The target is a putative nickel-responsive regulator from Sutterellaceae, or possibly one domain of it.

Target sequence: MQRLTISLDDDIATAFDKLIEKQGYRNRSEAFRDLLRERLAQERIGEGEGECVAVVSYAYDHHKRQLSSKMVERQHDHTSTVISTMHVHVTHDKCVEAVVMKGPVARVLDLARETVAQTGIEHGQINVIPSDGHDGHDHGHDHEHH

Starting binder sequence: GKYYRIHLKAYGYDPKDVSNLKHLAIHDDDVYYLKLIYKPDYFLANIEFRSKKSFLKIKKYIEEAFKDYEYELELIEN

The two are predicted to dock like this:
């Protein structure tokens, strides 16, 4: 473990302490490590490296058979990346889908962007959950937040 | 009951049969919820229906499409 000494402007230090309190961190060191880890993971996503999970959500008219069939076939063609789908009829003319994708960042982002860019898709959102660059199936379980 | 539910767990599947299941479900007006989970060793589907007619139609499709695989099918009426 390395130790760092950091000088902060008074305004930033005060805002950081308020954030620590609001977010329920035990101390400054815990908060700093979490912030740094998140920022570094996002840098890896920006560089197209590493693994990620993404939650992709959108709405469309499920009565438009060509659109709905294209959405189904795209997901079928990428079952190594698409790990879960949820489809809900919201109104007679609208459904919402949430799709969980996992894999290499470049592959996940390509599929997610293609999905939300499909003509007829509304309110597309891509929520990327970065990973730490290791086989990380256990890392989230080891990091308990109280 | 007003709700009909299918919980499918299939130990092995042809990806085309799962794609066809999704086509059938999302185009049925009496299906209002579909959840699919893809695992290496098995597939899960949860489907909820407003009508017994659609519930029985999808049940029959599953029984035919997954007949060559071991599967568990839980049928729920509320």
């Amino acid at each position: 473990m390395q130790r760092l000494t950091i000088s902060l402007d008074d305004d930033i230090a005060t805002a950081f302490d308020k954030l620590i309190e609001k977010q329920g961190y035990r101390n400054r060191s815990e908060a700093f490590r979490d912030l740094l880890r998140e920022r570094l993971a996002q840098e890896r996503i920006g560089e197209g490296e590493g693994e990620c999970v993404a939650v992709v959500s959108y709405a469309y008219d499920h009565h438009k058979r060509q659109l709905s069939s294209k959405m189904v076939e795209r997901q079928h063609d990428h079952t190594s990346t698409v790990i879960s789908t949820m489809h809900v009829h919201v109104t007679h003319d609208k459904c919402v889908e949430a799709v969980v994708m996992k894999g290499p960042v470049a592959r996940v982002l390509d599929l997610a962007r293609e999905t939300v860019a499909q003509t007829g898709i509304e309110h597309g959102q891509i929520n990327v959950i970065p990973s730490d660059g290791h086989d990380g199936h256990d890392h989230g379980h080891d990091h308990e937040h109280h | 009951g007003k709700y009909y539910r299918i919980h499918l767990k299939a130990y092995g599947y042809d990806p085309k049969d799962v794609s066809n299941l999704k086509h059938l479900a999302i185009h049925d007006d009496d299906v209002y919820y579909l959840k699919l989970i893809y695992k290496p060793d098995y597939f899960l589907a949860n489907i909820e229906f407003r009508s017994k007619k659609s519930f029985l139609k999808i049940k029959k499709y599953i029984e035919e499409a997954f007949k060559d695989y071991e599967y568990e099918l839980e049928l729920i009426e509320n």

All structures and outcomes here are computed predictions, and none has been checked by experiment.

Trial 1, Lys22Val + Lys35Arg, ranks worse than the starting design. In the binder's first helix, Lys22 rests against the target's Val72, hydrogen-bonds to Gln75 and forms a salt bridge with Glu97. Binder Lys35, in the second strand, only grazes the target. The variant has no reliable binding pose. Valine cannot supply lysine's polar contacts, a plausible cause, though the two edits are not separated.

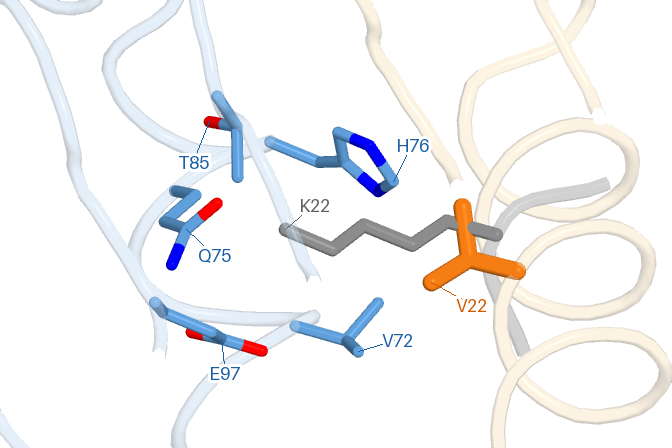
Lys22Val beside the target's Val72, Gln75 and Glu97, with the old side chain gray, the new one orange and target residues blue. Dashes in these pictures mark polar contacts in a single prediction; the text counts only contacts that most of the models share.

Trial 2, Tyr38Phe, is predicted to be severely damaging. Tyr38, in the binder's second strand, lies against the target's Thr79 and Val82 and pairs its backbone with Ile83. Phenylalanine removes only the hydroxyl, yet the variant cannot be placed with confidence. That suggests the hydroxyl matters, although the starting contacts do not show why.

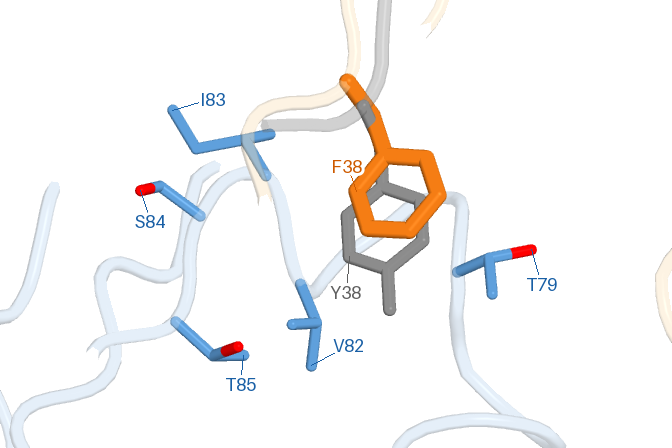
Tyr38Phe, overlaid on the earlier design's pose, near the target's Thr79, Val82 and Ile83.

Trial 3 makes Lys22Tyr + Asp29Leu and is expected to reduce affinity. Tyr22 still touches the target's Val72, but a hydrogen bond to Glu97 replaces the salt bridge, and the bond to Gln75 disappears. In the binder's loop, Leu29 merely leans on target His63, to which aspartate was hydrogen-bonded. Binder His27 gains a bond to target Arg65, apparently too little to compensate.

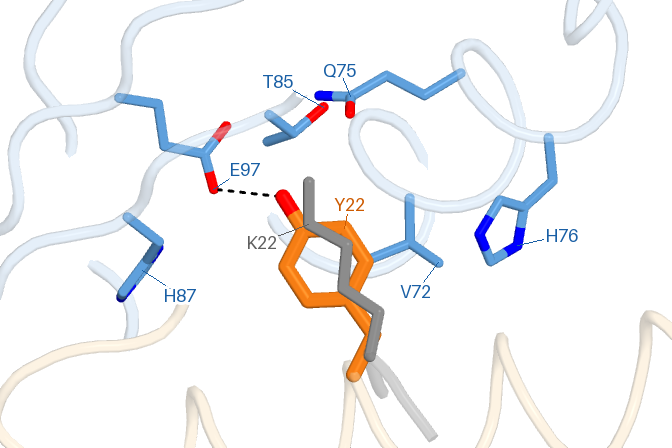
Lys22Tyr among the target's Val72, Gln75 and Glu97.

Trial 4, His27Tyr + Asp29Asn, ranks worse. In the starting design, binder His27 sits against the target's Arg65 and hydrogen-bonds to Ser68, while binder Asp29 bonds to target His63. The variant yields no dependable pose. A bulkier ring or the lost negative charge could each upset this polar patch.

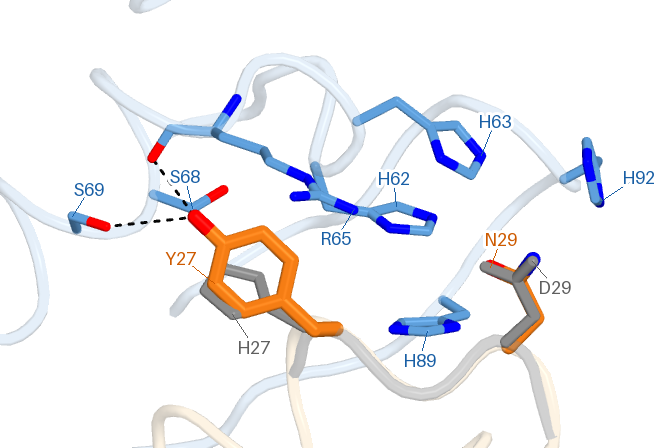
His27Tyr and Asp29Asn with the target's His63, Arg65 and Ser68.

Trial 5, His23Leu, is expected to enhance affinity and becomes the incumbent, the best design so far. On the binder's helix, histidine touched the target's Ser69 and Val72 and hydrogen-bonded to Glu73. Leucine gives up that bond and settles against Ser68 and Val72, while binder His27 gains a hydrogen bond to target Arg65. Covering Val72 with an aliphatic side chain may be worth more than a polar contact that competes with water.

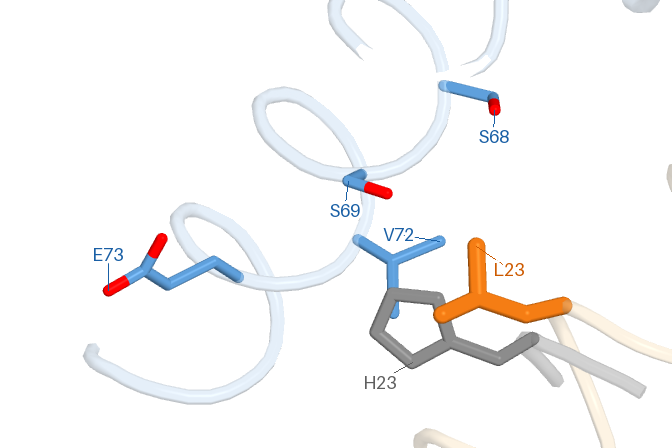
His23Leu facing the target's Ser68, Ser69, Val72 and Glu73.

Trial 6, Tyr33Leu, ranks far worse than the incumbent. Binder Tyr33 lies over Met86 and Val88 of the target's strand. Leu33 instead touches target His87 and pairs with its backbone. Binder Phe-like ring contacts are not the only loss: binder Tyr32 loses its backbone bond to target His89, and binder Lys22 its salt bridge to target Glu97, though binder Asp29 gains a bond to target His62. The strand pairing seems to have slipped, which may explain the size of the penalty.

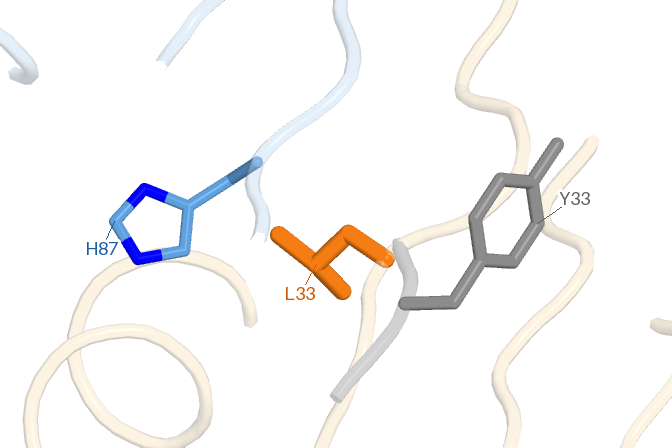
Tyr33Leu beside the target's His87, with the old binder superimposed on the new pose.

Trial 7, Tyr3Ile + Ile37Val, ranks better, and both edits are carried forward. Position 3, in the binder's first strand, has no lasting contact with the target before or after. Position 37 only brushes the target's Ile83 and Ser84 either way, and binder Tyr33 loses touch with target Val88. The contacts do not explain the gain.

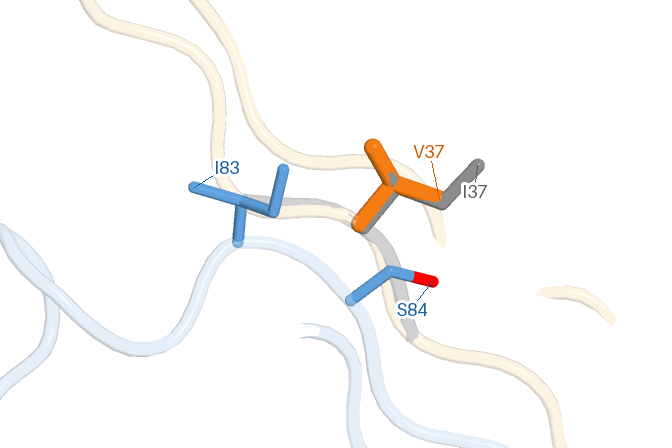
Ile37Val next to the target's Ile83 and Ser84.

Trial 8 combines Lys22Val + Ala25Gln + Val31Ser + Tyr33Thr and is predicted to be highly damaging. No trustworthy pose emerges. The edits remove the lysine that engages the target's Gln75 and Glu97 and the ring that covers its Met86. They also alter Ala25, which skims target His89, and Val31, whose backbone bonds to it. Losing the lysine is again a suspect, but blame cannot be assigned among four edits.

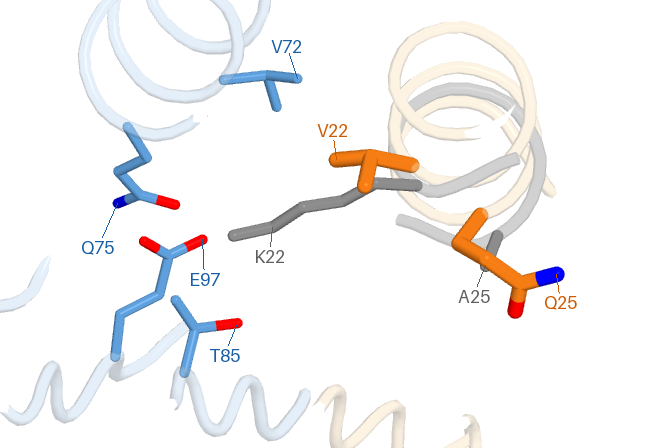
Lys22Val and Ala25Gln, placed on the earlier design's pose, with the target's Val72, Gln75 and Glu97.

Trial 9, Ser19Asp + Ile26Gln, ranks much worse. Both helix positions actually add contacts. Asp19 keeps serine's contact with the target's His76, hydrogen-bonds to it and reaches Val72. Gln26 keeps isoleucine's contacts with target His87 and His89 and adds a bond to Glu97. Binder Tyr38, however, leaves target Thr79. Burying polar groups may cost more than their new hydrogen bonds repay.

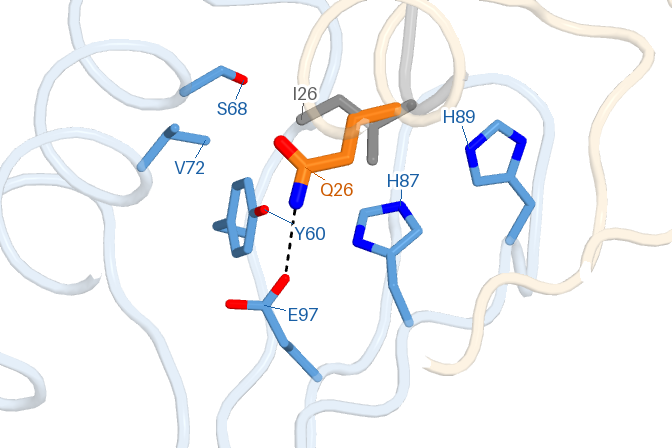
Ile26Gln near the target's His87, His89 and Glu97.

Trial 10, Val18Ile + Leu23Pro + Ala25Leu + Ile26Phe, is expected to reduce affinity sharply. All four lie in the binder's helix, where the incumbent's residues meet the target's His76, Val72, His89 and His87, respectively. The variant's placement is uncertain. Proline lacks the backbone hydrogen a helix needs, and the other three edits add bulk, so distortion and crowding are both plausible.

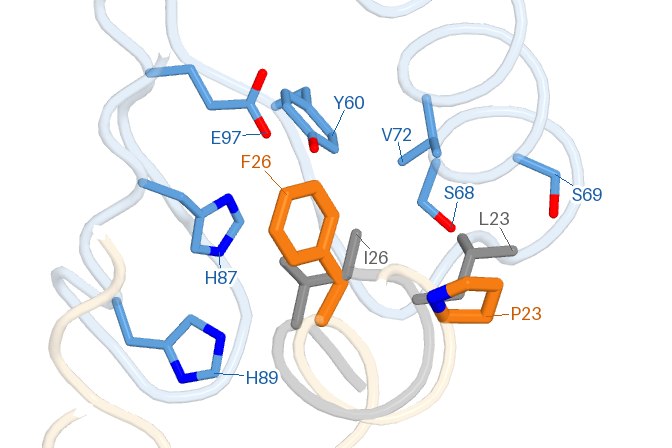
Ile26Phe and Leu23Pro, overlaid on the earlier design's pose, beside the target's Val72, His87 and His89.

Trial 11, Val31Glu + Leu34Val + Val37Thr + Tyr38Met, ranks worse. Glu31 adds a hydrogen bond to the target's His89 and Thr37 one to Ser84, while Val34 preserves the backbone pairing with His87. Met38 stays paired with target Ile83 but touches Val82 instead of Thr79. The binder's helix also shifts its contacts: Ser19 gains a bond to target His76, Pro15 leaves that residue, and Ile26 loses its backbone bond to target His89. The added bonds seem not to offset the rearrangement.

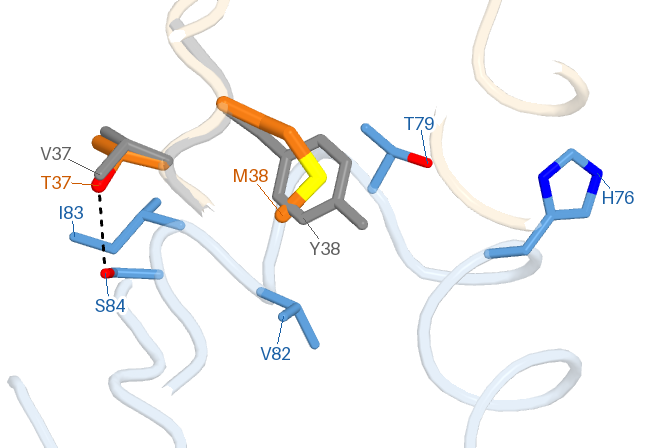
Tyr38Met and Val37Thr alongside the target's Thr79, Val82, Ile83 and Ser84.

Trial 12, Lys22Met + Tyr33Arg, is predicted to do serious damage. Methionine has roughly lysine's reach but no charge to offer the target's Glu97, and arginine brings a charge to the position that covers the target's hydrophobic Met86. Either mismatch could be why no convincing pose is found.

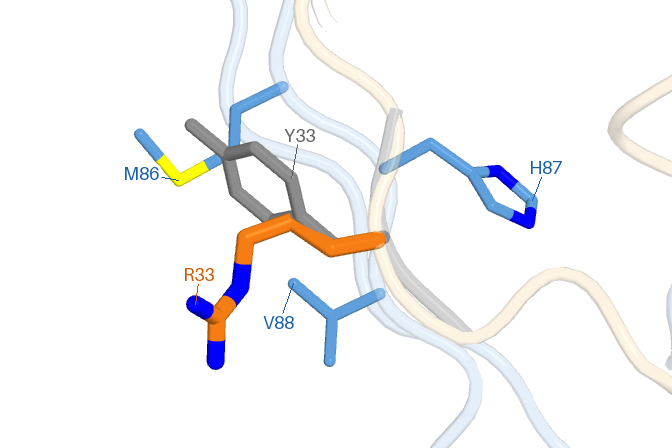
Tyr33Arg, set on the earlier design's pose, by the target's Met86, His87 and Val88.

Trial 13, Ser19Ala + Tyr33Ser + Leu34Val + Val37Ile, is predicted to be advantageous and becomes the incumbent. Ala19 still rests on the target's His76, and alanine generally suits a helix. Val34 keeps its backbone pairing with target His87, and valine generally suits a strand. Position 37 returns to isoleucine, still hardly in contact. Ser33 touches target Val88 rather than Met86, which binder Lys35 now covers. No single edit can be credited, but position 33 evidently does not require an aromatic ring in this setting.

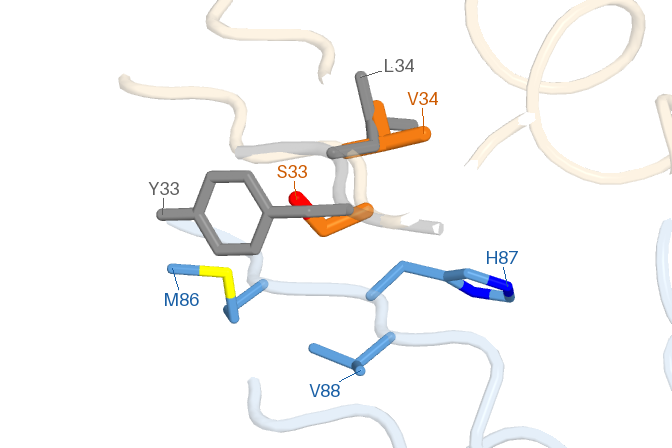
Leu34Val and Tyr33Ser opposite the target's Met86, His87 and Val88.

Trial 14, Lys22Arg, is predicted to be tolerated, ranking about level, so the incumbent keeps its lysine. Arginine retains the contact with the target's Val72, the hydrogen bond to Gln75 and the salt bridge with Glu97. It rests against target Thr85, to which lysine is now hydrogen-bonded. Since every design with an uncharged residue here ranked worse, albeit alongside other edits, a long, positive side chain appears to be what counts.

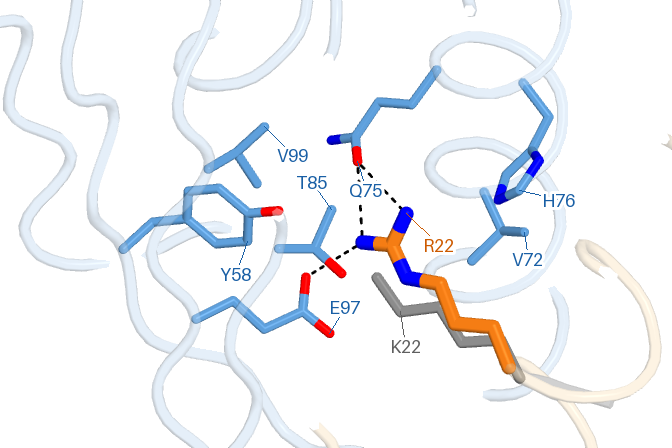
Lys22Arg amid the target's Val72, Gln75, Thr85 and Glu97.

Trial 15, Tyr32Phe + Lys35Leu, ranks better, and both edits join the incumbent. Phe32 pairs with the target's His89 through its backbone, as tyrosine did. Leu35 takes over lysine's contact with target Met86, plausibly a better match for that nonpolar side chain. Binder His27 gains a bond to the backbone of target His62, while binder Ser33 loses contact with target Val88. Each edit's share is unresolved.

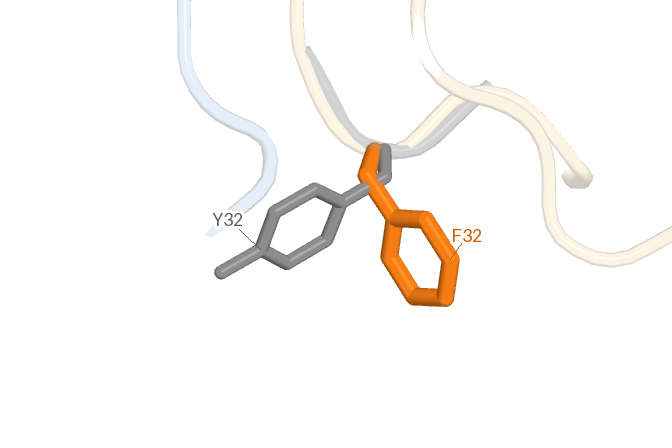
Tyr32Phe, with no target residue near enough to be drawn.

Trial 16, Leu35Asn, is expected to reduce affinity. Asparagine still touches the target's Met86, but sets a polar amide against it and is generally less suited to a strand. As a lone edit, it supports the inference that position 35 prefers a hydrophobic side chain.

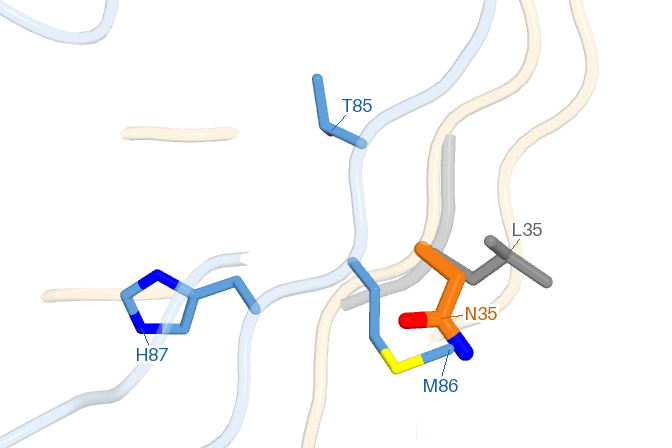
Leu35Asn beside the target's Thr85, Met86 and His87.

Trial 17, Lys39Phe, ranks worse. Neither side chain at this position in the binder's second strand makes a persistent target contact. Nearby, binder Ile37 gains contact with target Ser84, and binder Tyr38 loses contact with target Val82. Any effect is probably indirect, perhaps through the seating of Tyr38.

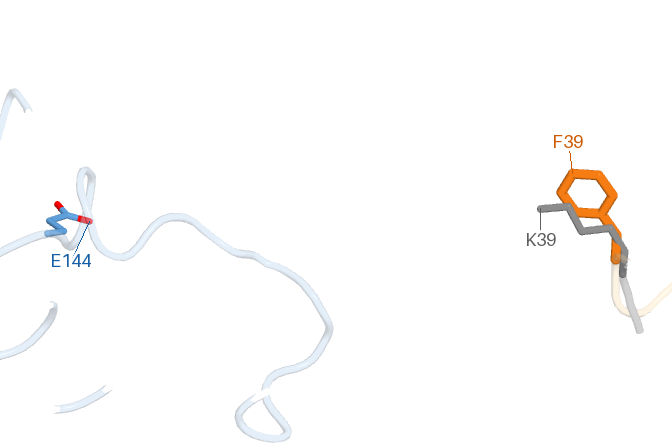
Lys39Phe with the target's Glu144.

Trial 18, Leu23Tyr + Tyr38Leu, is predicted to be damaging. In the incumbent, Leu23 spans the target's Ser68, Ser69 and Val72, whereas tyrosine touches only Ser69. Binder Tyr38 by now nestles among target His76, Thr79, Val82 and Ile83 and hydrogen-bonds to His76, a possible role for the hydroxyl removed in trial 2. Leu38 keeps only the backbone pairing with Ile83. Binder Leu36 gains a backbone bond to target Ser84, but the lost packing probably outweighs it.

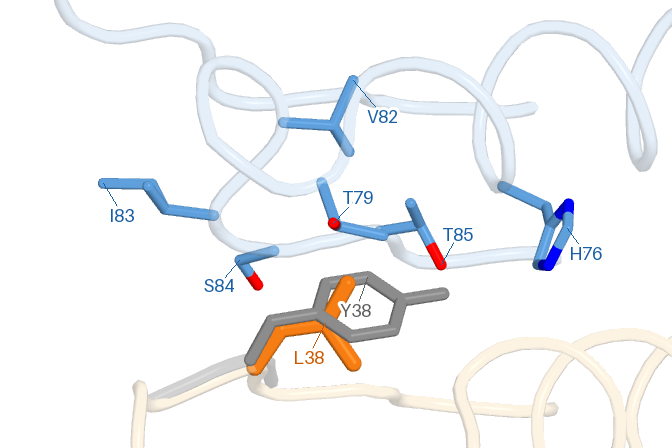
Tyr38Leu near the target's His76, Thr79, Val82 and Ile83.

The best design overall comes from trial 15. It ranks far better than the start, has a confidently predicted interface, and carries Tyr3Ile + Ser19Ala + His23Leu + Tyr32Phe + Tyr33Ser + Leu34Val + Lys35Leu.

Final binder sequence: GKIYRIHLKAYGYDPKDVANLKLLAIHDDDVFSVLLIYKPDYFLANIEFRSKKSFLKIKKYIEEAFKDYEYELELIEN

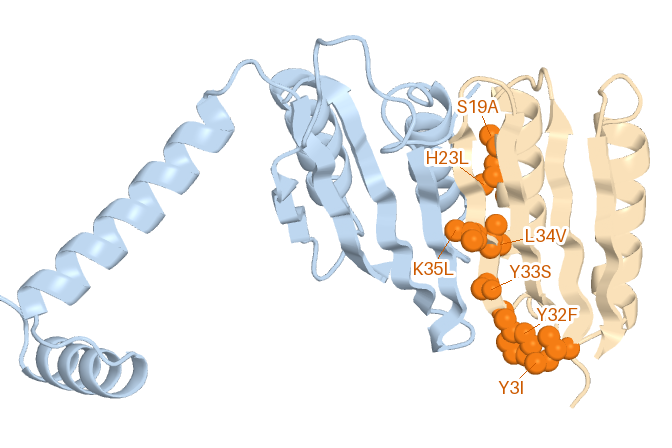
The whole final complex, with the target pale blue, the binder pale orange and side chains that differ from the start as orange spheres.

The predictions favor a binder that pairs a strand with the target's strand and lays a helix against the target's helix. Binder positions 32, 34, 36 and 38 make backbone bonds to target His89, His87, Thr85 and Ile83. Along that strand, the preferred side chains are leucine at 35, over target Met86, and tyrosine at 38, by target His76, Thr79 and Val82.

On the binder's helix, the predictions favor lysine or arginine at 22 for target Gln75 and Glu97, and leucine at 23 for target Val72. The best design also has a small residue at 19 against target His76 and isoleucine at 26 against target His87, with His27 and Asp29 serving the target's polar patch of His62, His63, Arg65 and Ser68.

The changes to avoid are removing the charge at 22, replacing Tyr38, putting asparagine at 35 or phenylalanine at 39, and probably adding proline or bulk to the helix. Position 33 calls for care, since leucine alone ranks far worse while serine succeeds alongside other edits. Extra hydrogen bonds are no guarantee of better predicted affinity, and nonpolar packing with intact strand pairing appears the safer guide.